Reshaping a minibinder against a mycobacterial CAP domain

A helical tryptophan marked one side of the binding site on this CAP domain-containing protein from Mycobacteriaceae. Nothing was measured: every structure and outcome described here is a computational prediction.

Target sequence: MAIALTAFSVSVAPSAAADSTDLLRAAVAAARPAACPVRSDPVIDQAADEINKTTDRWINNTARAVPETNALPILKELGYGGSKASILSGASTSATNAIKATLIQGFQLVPDCSYKDYGVSTLYNAKKDMILTTVVLAA

Starting binder sequence: MTKKEKKEKLKIVKKFYEENKGKKEDIDIPDDVKEAVLEIVKSSPEFQMRKAAKYYLGKKKPESFELLYLTLEDMIEIMPD

This is the structural model for those sequences.
């Protein structure tokens, strides 16, 4: 039993894309004051993924759509019952720099205790050879 | 602004970045560099970047300006042609 569970745990070893997403999640959490930690929320992860895909489409398809700038309609569709949200985004040839770009945008928002929940997304864009990052903060 | 227009403005920012990278002392960012940064971010779909640019332009630290420059370079590069 323990051996089978250990093999199961090891087989879930992160991929490069999962490692970048975990790094982004940890970076956001680390930027919060210890007194008001922000809660990771899988529904908001899904919103961040949908938003990140709009950026990816914009880069790839030359369609006239631009990256999404308002997370609340998407969050409401997914069942999140908050009243405010902010989107932060980054892009770079490395995950580290994409995360830094995201945190630069969020220099006032990530530490803001009024945001209670967050979600993250990373996406690889082959056309630009870049990692795309999105963070949604919500409350 | 189009990608081409943003790339032209970025040349002003790049020149200042390259002249000052590696310095340890505070830097004075010229008004034309500040205006170029603010014009690039004004039409950005990343609205949070407008506030961030104003903050980082006020820091006077070469490493803060480097982070801002590299972020702007990547923001422009991802734009469709």
């Amino acid at each position: 039993m323990a051996i089978a569970l250990t093999a199961f745990s090891v087989s879930v070893a992160p991929s490069a894309a999962a490692d970048s997403t975990d790094l982004l999640r940890a970076a956001v959490a680390a930027a919060r004051p210890a007194a008001c930690p922000v809660r990771s929320d899988p529904v908001i992860d899904q919103a961040a993924d949908e938003i990140n895909k709009t950026t990816d489409r914009w880069i790839n398809n030359t369609a006239r759509a631009v990256p999404e700038t308002n997370a609340l309609p998407i969050l409401k569709e997914l069942g999140y019952g908050g009243s405010k949200a902010s989107i932060l985004s980054g892009a770079s040839t490395s995950a580290t720099n994409a995360i830094k770009a995201t945190l630069i945008q969020g220099f006032q928002l990530v530490p803001d205790c009024s945001y209670k929940d967050y979600g993250v997304s990373t996406l690889y864009n082959a056309k630009k050879d870049m990692i795309l990052t999105t963070v949604v903060l919500a409350a | 602004m189009t990608k081409k227009e943003k790339k032209e403005k970025l040349k002003i920012v790049k020149k200042f970045y390259e002249e000052n990278k590696g310095k340890k002392e505070d830097i004075d960012i010229p008004d034309d560099v500040k205006e170029a940064v603010l014009e690039i971010v004004k039409s950005s779909p990343e609205f949070q970047m407008r506030k961030a640019a104003k903050y980082y332009l006020g820091k006077k630290k070469p490493e803060s300006f480097e982070l801002l420059y590299l972020t702007l370079e990547d923001m422009i590069e991802i734009m469709p042609d």

The 81-residue binder began with helix 3 against the target's Ile104, Gln105 and Phe107, and helix 4 reaching from the target's Lys100 to the tryptophan, Trp58. Each variant was made from the best design so far, called the reference, and compared with it.

Variant 1 combined E35D, R50Y and L67A. Of the replaced residues, only Leu67 steadily touched the target, at Lys100 and Ile104. The substitutions produced tighter predicted binding, and this became the reference. Ala67 kept only the Ile104 contact, while the binder's Glu46 and Phe47 gained contacts with the target's Trp58, Pro67 and Gln105. The contacts did not reveal which substitution helped.

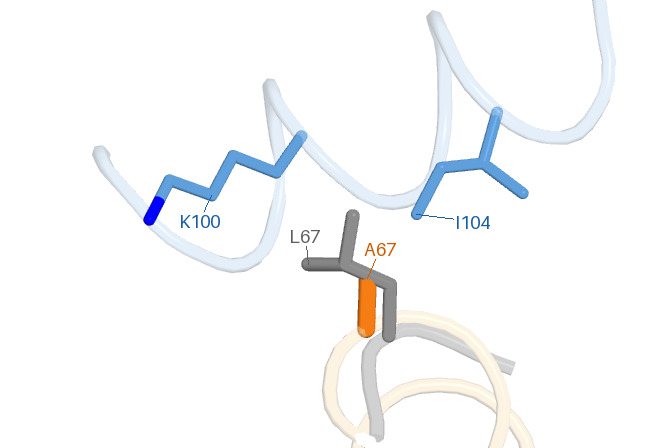
L67A beside target Lys100 and Ile104, with the old side chain gray, the new one orange and target residues blue. In every panel, a dashed line is a polar contact in that particular model; the description keeps to bonds found in a majority of the models.

Variant 2 made Y55V and T71F, where tyrosine had rested on the target's Phe107 and threonine on its Ala101. With these introduced, modelled binding weakened sharply. Both new residues kept the same partners, so fit may have suffered: valine offers less surface than tyrosine, and phenylalanine needs more room than threonine.

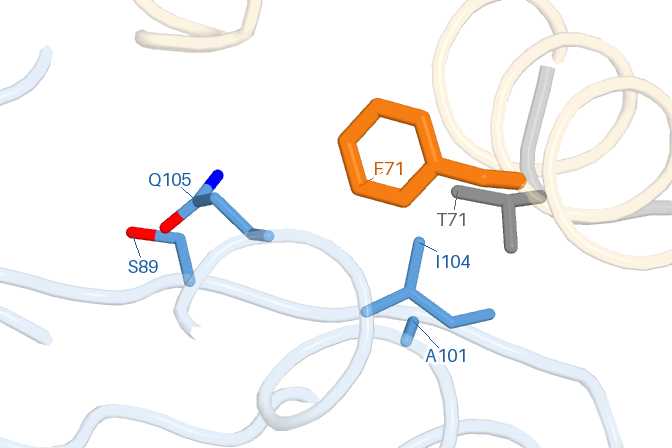
T71F with target Ser89, Ala101, Ile104 and Gln105.

Variant 3 carried F47T, Q48F and I78E. On the target, Trp58 and Gln105 had met the binder's Phe47, the Ile87 backbone its Gln48, and Ile59, Ala91 and Met130 its Ile78. The variant was expected to bind far worse. It could not be placed reliably, perhaps partly because glutamate brought charge to a nonpolar patch.

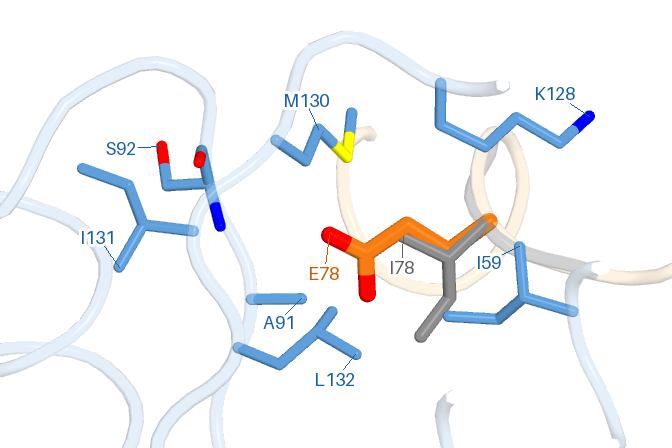
I78E, laid onto the reference pose, near target Ile59, Ala91 and Met130.

Variant 4 paired A52L with Y56I. Both original residues had touched the target's Ile104, and Ala52 also its Phe107. Against the reference, the computed outcome was strongly negative. Leu52 kept both partners, but Ile56 had no steady contact and the binder's Met49 left the target's Gln105. Added bulk may have held helix 3 away.

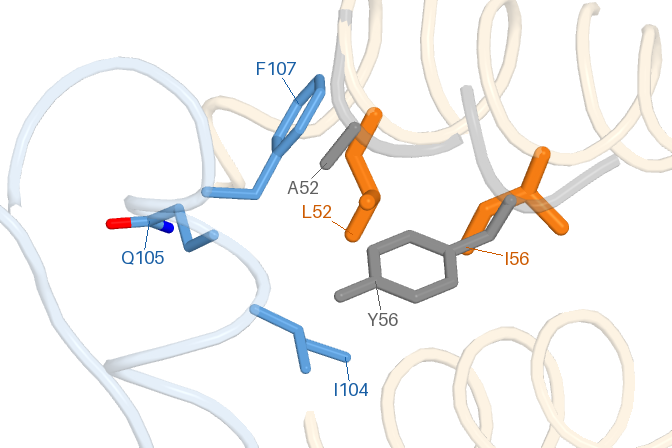
A52L and Y56I with target Ile104, Gln105 and Phe107.

Variant 5 introduced Q48W and A52Y, replacing a glutamine hydrogen-bonded to the target's Ile87 backbone and the alanine against its Ile104 and Phe107. The result was much weaker predicted binding. No dependable arrangement emerged, possibly because two large rings could not fit there.

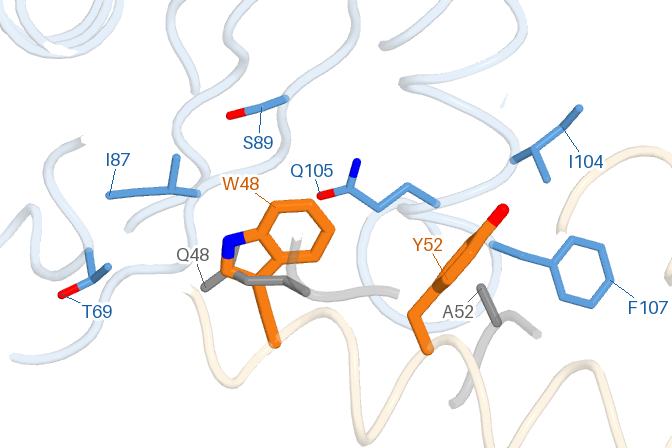
Q48W and A52Y with target Ile87, Ile104 and Phe107.

Variant 6 made K51L and Y56F. Lys51 had grazed the target's Phe107 and Gln108, and Tyr56 had leaned on its Ile104. With both changes, computed binding fell steeply. The binder shifted, with Leu51 brushing the target's Ser89 and Gln105 and Phe56 adding its Phe107, while binder residues 46 and 47 lost contacts. Why it moved was unclear.

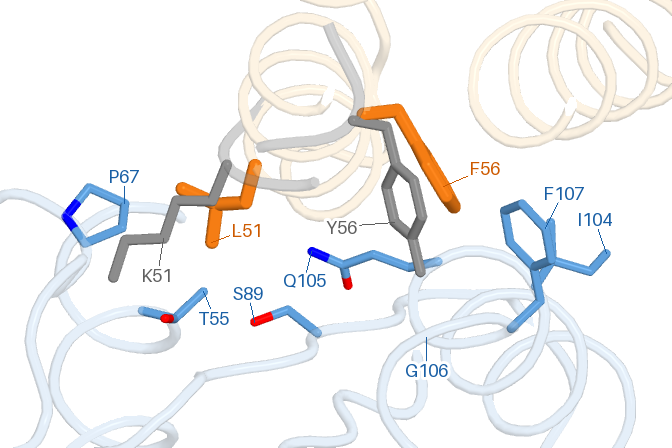
Y56F and K51L near target Ser89, Ile104 and Phe107, with the old binder laid onto the new pose.

Variant 7 combined A52V, at the alanine facing the target's Ile104 and Phe107, with D81Q, at an aspartate salt-bridged to its Lys128. It was predicted to bind far worse. Val52 added the target's Gln105, and Gln81 lost the bridge. Crowding by the branched valine or the missing charge could have been responsible.

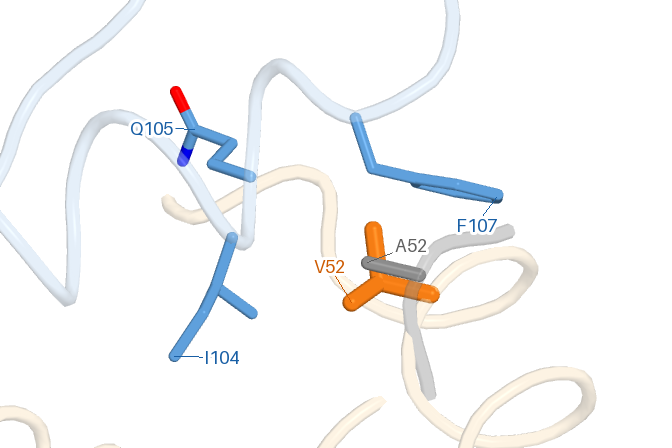
A52V with target Ile104, Gln105 and Phe107.

Variant 8 carried M49L and P80Y. Met49 had lain against the target's Gln105, and Pro80 against its Trp58 and Ile59. The computed comparison was heavily unfavorable. Leu49 kept its partner, but Tyr80 hydrogen-bonded to the target's Asn61 instead, and the binder's Glu46 and Met79 lost contacts. The new bond may not have repaid the lost packing.

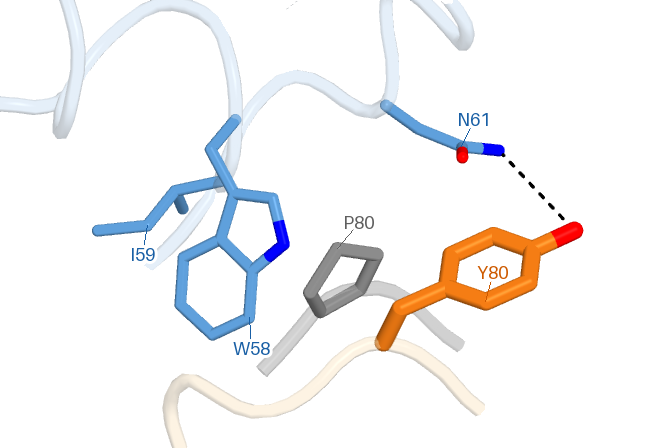
P80Y with target Trp58, Ile59 and Asn61.

Variant 9 made F47N, I78Y and D81P. Phe47 had engaged the target's Trp58 and Gln105, Ile78 its Ile59, Ala91 and Met130, and Asp81 its Lys128. Together the substitutions gave weaker predicted binding. Tyr78 added the target's Trp58, but Asn47 and Pro81 held no steady contacts, losses that may have outweighed any gain.

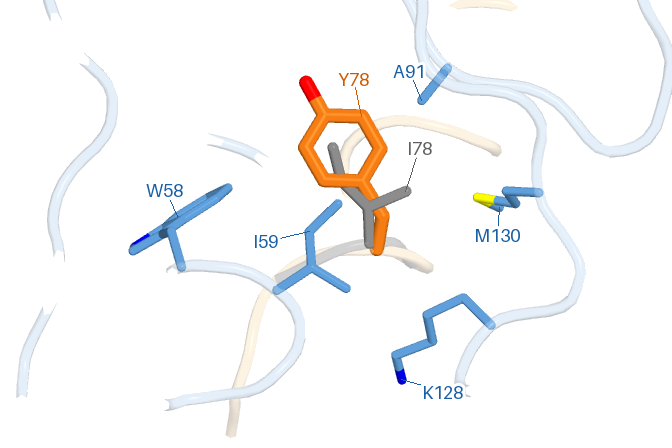
I78Y with target Trp58, Ile59, Ala91 and Met130.

Variant 10 brought together F47Y, A52M and E77F. Phe47 had met the target's Trp58 and Gln105, Ala52 its Ile104 and Phe107, and Glu77 its Lys128 and Met130. Once these were introduced, modelled binding weakened greatly. Met52 and Phe77 kept their partners and added packing, but Tyr47 disengaged and the binder's Thr71 left the target's Ala101. Bulk at binder position 52 was again a plausible cause.

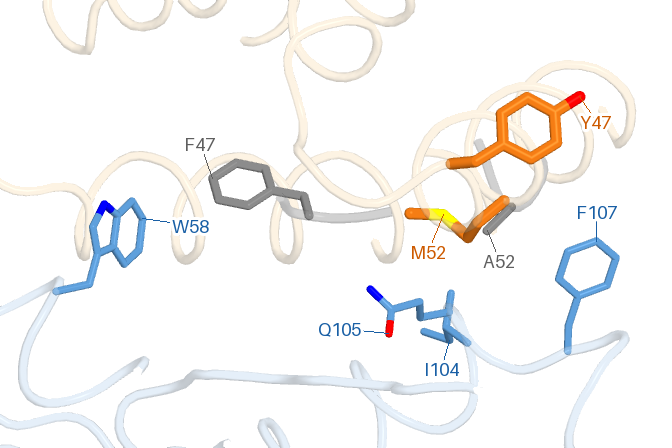
A52M and F47Y with target Trp58, Ile104, Gln105 and Phe107.

Variant 11 paired Q48I with A52G, altering the glutamine bonded to the target's Ile87 backbone and the alanine on its Ile104 and Phe107. It was expected to bind much worse. Its placement was uncertain. Isoleucine's side chain cannot hydrogen-bond and glycine tends to loosen helices, so either could have contributed.

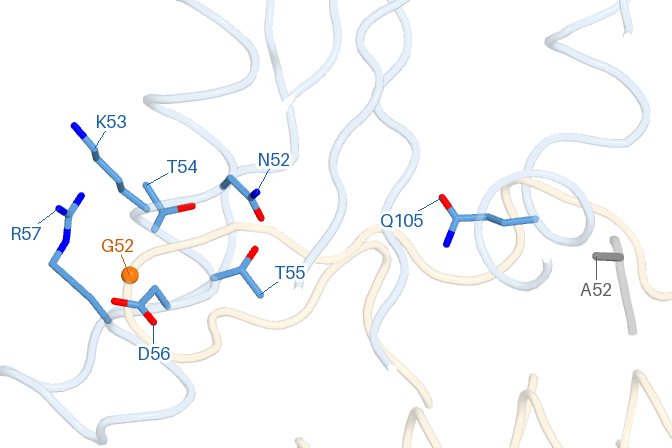
A52G, laid onto the reference pose, with target residues including Thr55 and Gln105.

Variant 12 made A67I and I78Q. Ala67 had touched the target's Ile104, and Ile78 its Ile59, Ala91 and Met130. Relative to the reference, the computed outcome was negative. Those contacts all survived and Gln78 added the target's Trp58, but a polar amide probably suited this greasy patch less well.

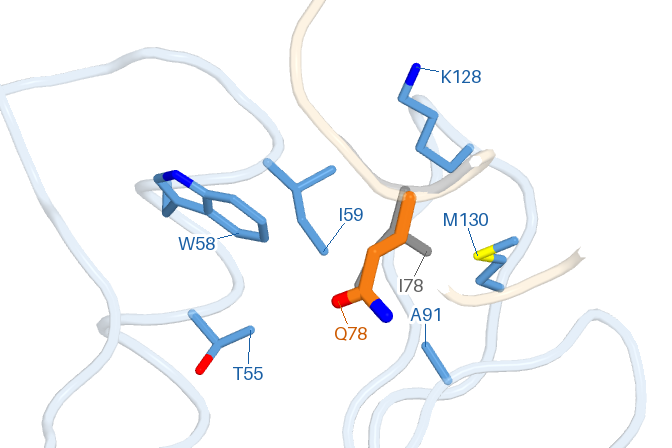
I78Q with target Trp58, Ile59, Ala91 and Met130.

Variant 13 combined A52Y and D74N. Ala52 had sat against the target's Ile104 and Phe107, while Asp74 had hydrogen-bonded to its Ser92 and touched its Met130. The pair produced far weaker predicted binding. The binder moved, leaving Tyr52 without a steady partner and Asn74 touching only the target's Ala91. An oversized ring, the lost hydrogen bond or both may have been to blame.

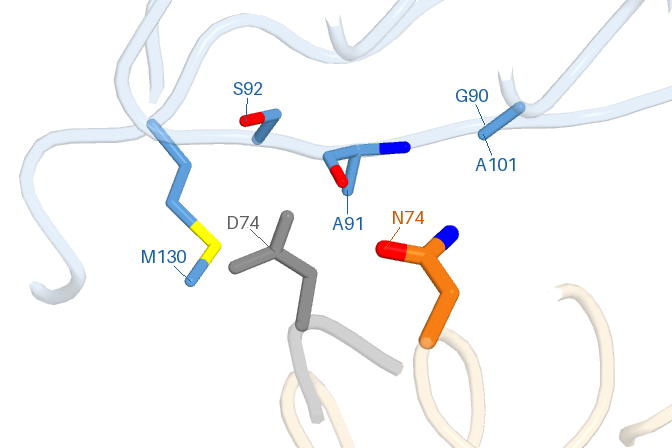
D74N with target Ala91, Ser92 and Met130.

Variant 14 introduced E46F and A67D. Glu46 had lain on the target's Trp58 and Pro67, and the binder's Ala67 on the target's Ile104. With these in place, predicted binding improved, and this became the reference. Phe46 nestled among the target's Thr55, Trp58, Pro67 and Ser89, while Asp67 formed a salt bridge with its Lys100. Aromatic packing and charge pairing were both plausible gains, though neither was tested alone.

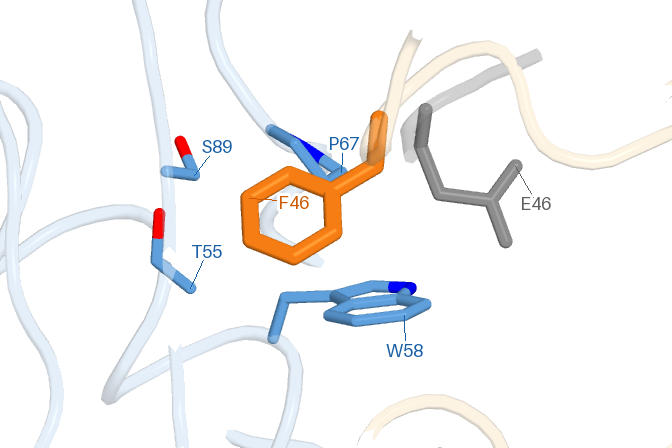
E46F with target Thr55, Trp58, Pro67 and Ser89.

Variant 15 carried F47I and M79E. In the new reference, Phe47 touched the target's Ser89 and Gly90, and Met79 shared a backbone hydrogen bond with its Lys128. The variant was predicted to bind about equally well. Ile47 moved to the target's Thr69 and Glu79 to its Trp58, apparently an even trade.

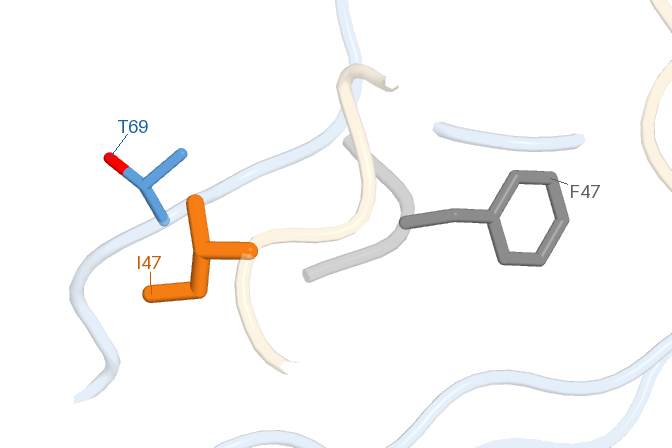
F47I beside target Thr69, with the old binder laid onto the new pose.

Variant 16 made Y55F, D67P and I78F. Tyr55 had contacted the target's Phe107, Asp67 its Lys100, and Ile78 the patch around its Ile59 and Met130. The computed outcome was strongly negative. Both phenylalanines stayed in contact, but the proline exchanged the salt bridge for the target's Ile104. It may also have distorted helix 4.

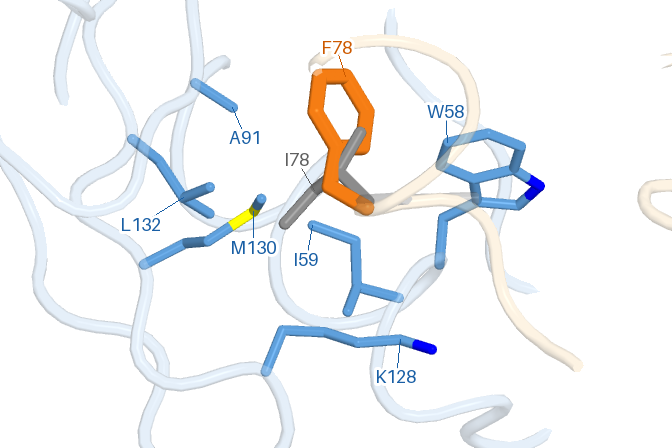
I78F with target Trp58, Ile59, Ala91 and Met130.

Variant 17 paired Q48H with M79E. Gln48 now only skimmed the target's Gln105, and Met79 had its backbone bond with the target's Lys128. The substitutions left predicted binding essentially unaltered. Both contacts persisted, consistent with a backbone bond needing no particular side chain.

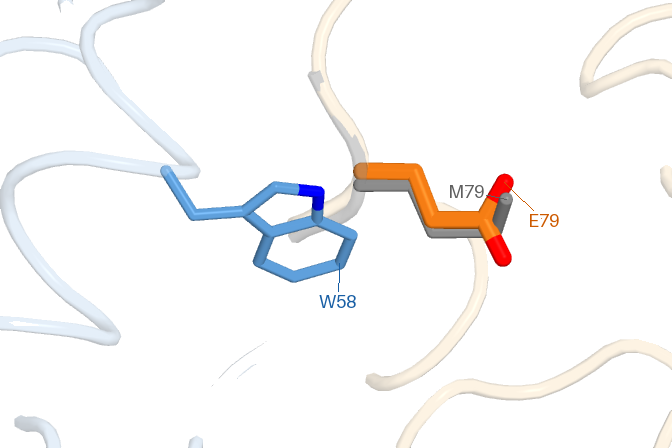
M79E beside target Trp58.

Variant 18 combined F47I and Q48H, replacing the phenylalanine on the target's Ser89 and Gly90 and the glutamine near its Gln105. With both introduced, modelled binding improved, and this became the reference. Ile47 met the target's Thr69, and His48 settled against its Leu88, Gln105 and Leu109. Neither substitution had helped alongside M79E, so they may have cooperated, or M79E may have masked their benefit.

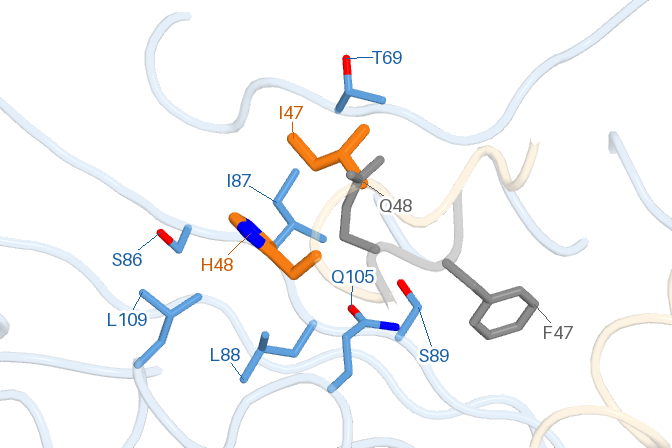
Q48H and F47I with target Thr69, Leu88, Gln105 and Leu109.

Variant 19 made K3E and Y55D. Lys3 had sat near the like-charged Lys128 of the target, and Tyr55 against its Phe107. The variant was expected to bind far worse. Glu3 found no steady partner, Asp55 stayed on Phe107, and the binder's Phe46, Lys51 and Glu77 each lost an interaction. Putting a charge against an aromatic ring probably cost more than any relief from repulsion.

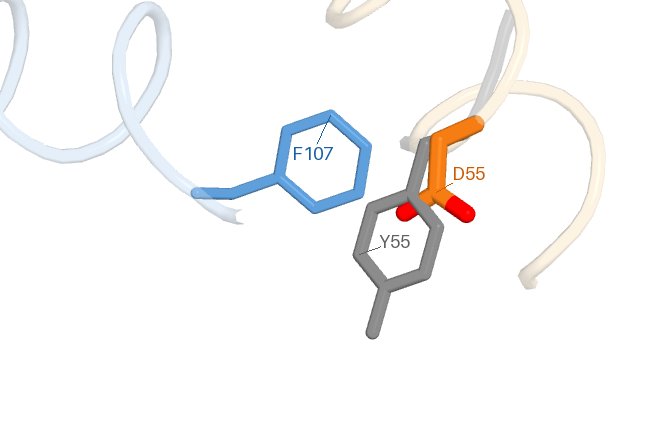
Y55D beside target Phe107.

The best design was variant 18, predicted to bind far better than the start, with a confidently modelled interface. It carried E35D, E46F, F47I, Q48H, R50Y and L67D, the last by way of alanine.

Final binder sequence: MTKKEKKEKLKIVKKFYEENKGKKEDIDIPDDVKDAVLEIVKSSPFIHMYKAAKYYLGKKKPESFEDLYLTLEDMIEIMPD

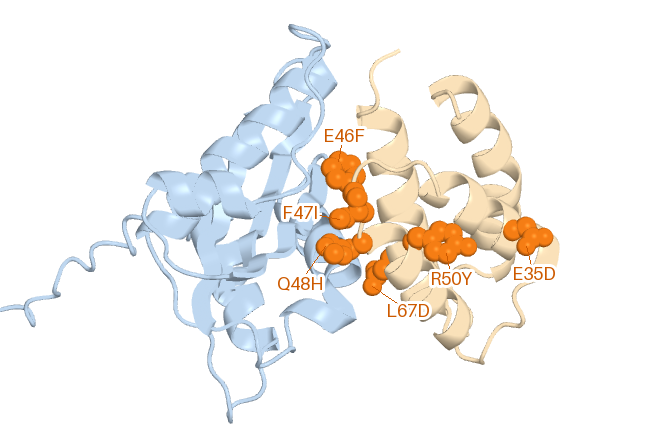
The final complex, with the target pale blue, the binder pale orange and side chains that differ from the start as orange spheres.

Overall, the predictions favored an aromatic ring at binder position 46 against the target's Trp58 and Pro67, together with an acid at binder position 67 facing the target's Lys100. They also favored the binder's Ile47 and His48 as a pair, reaching the target's Thr69, Leu88, Gln105 and Leu109. The best design kept a small Ala52, with Tyr55 and Tyr56, over the target's Ile104 and Phe107. Along helix 4 it kept Thr71 on the target's Ala101, Asp74 bonded to its Ser92, Glu77 paired with its Lys128, and a nonpolar Ile78 against its Ile59, Ala91 and Met130.

The predictions disfavored every variant that replaced the binder's Ala52, Tyr55, Tyr56 or Ile78, as well as the one with proline at position 67. Because substitutions always came in groups, these preferences were inferences about each position, but they suggested preserving the fit of the two helices while seeking gains in the nearby loop and in charge pairing.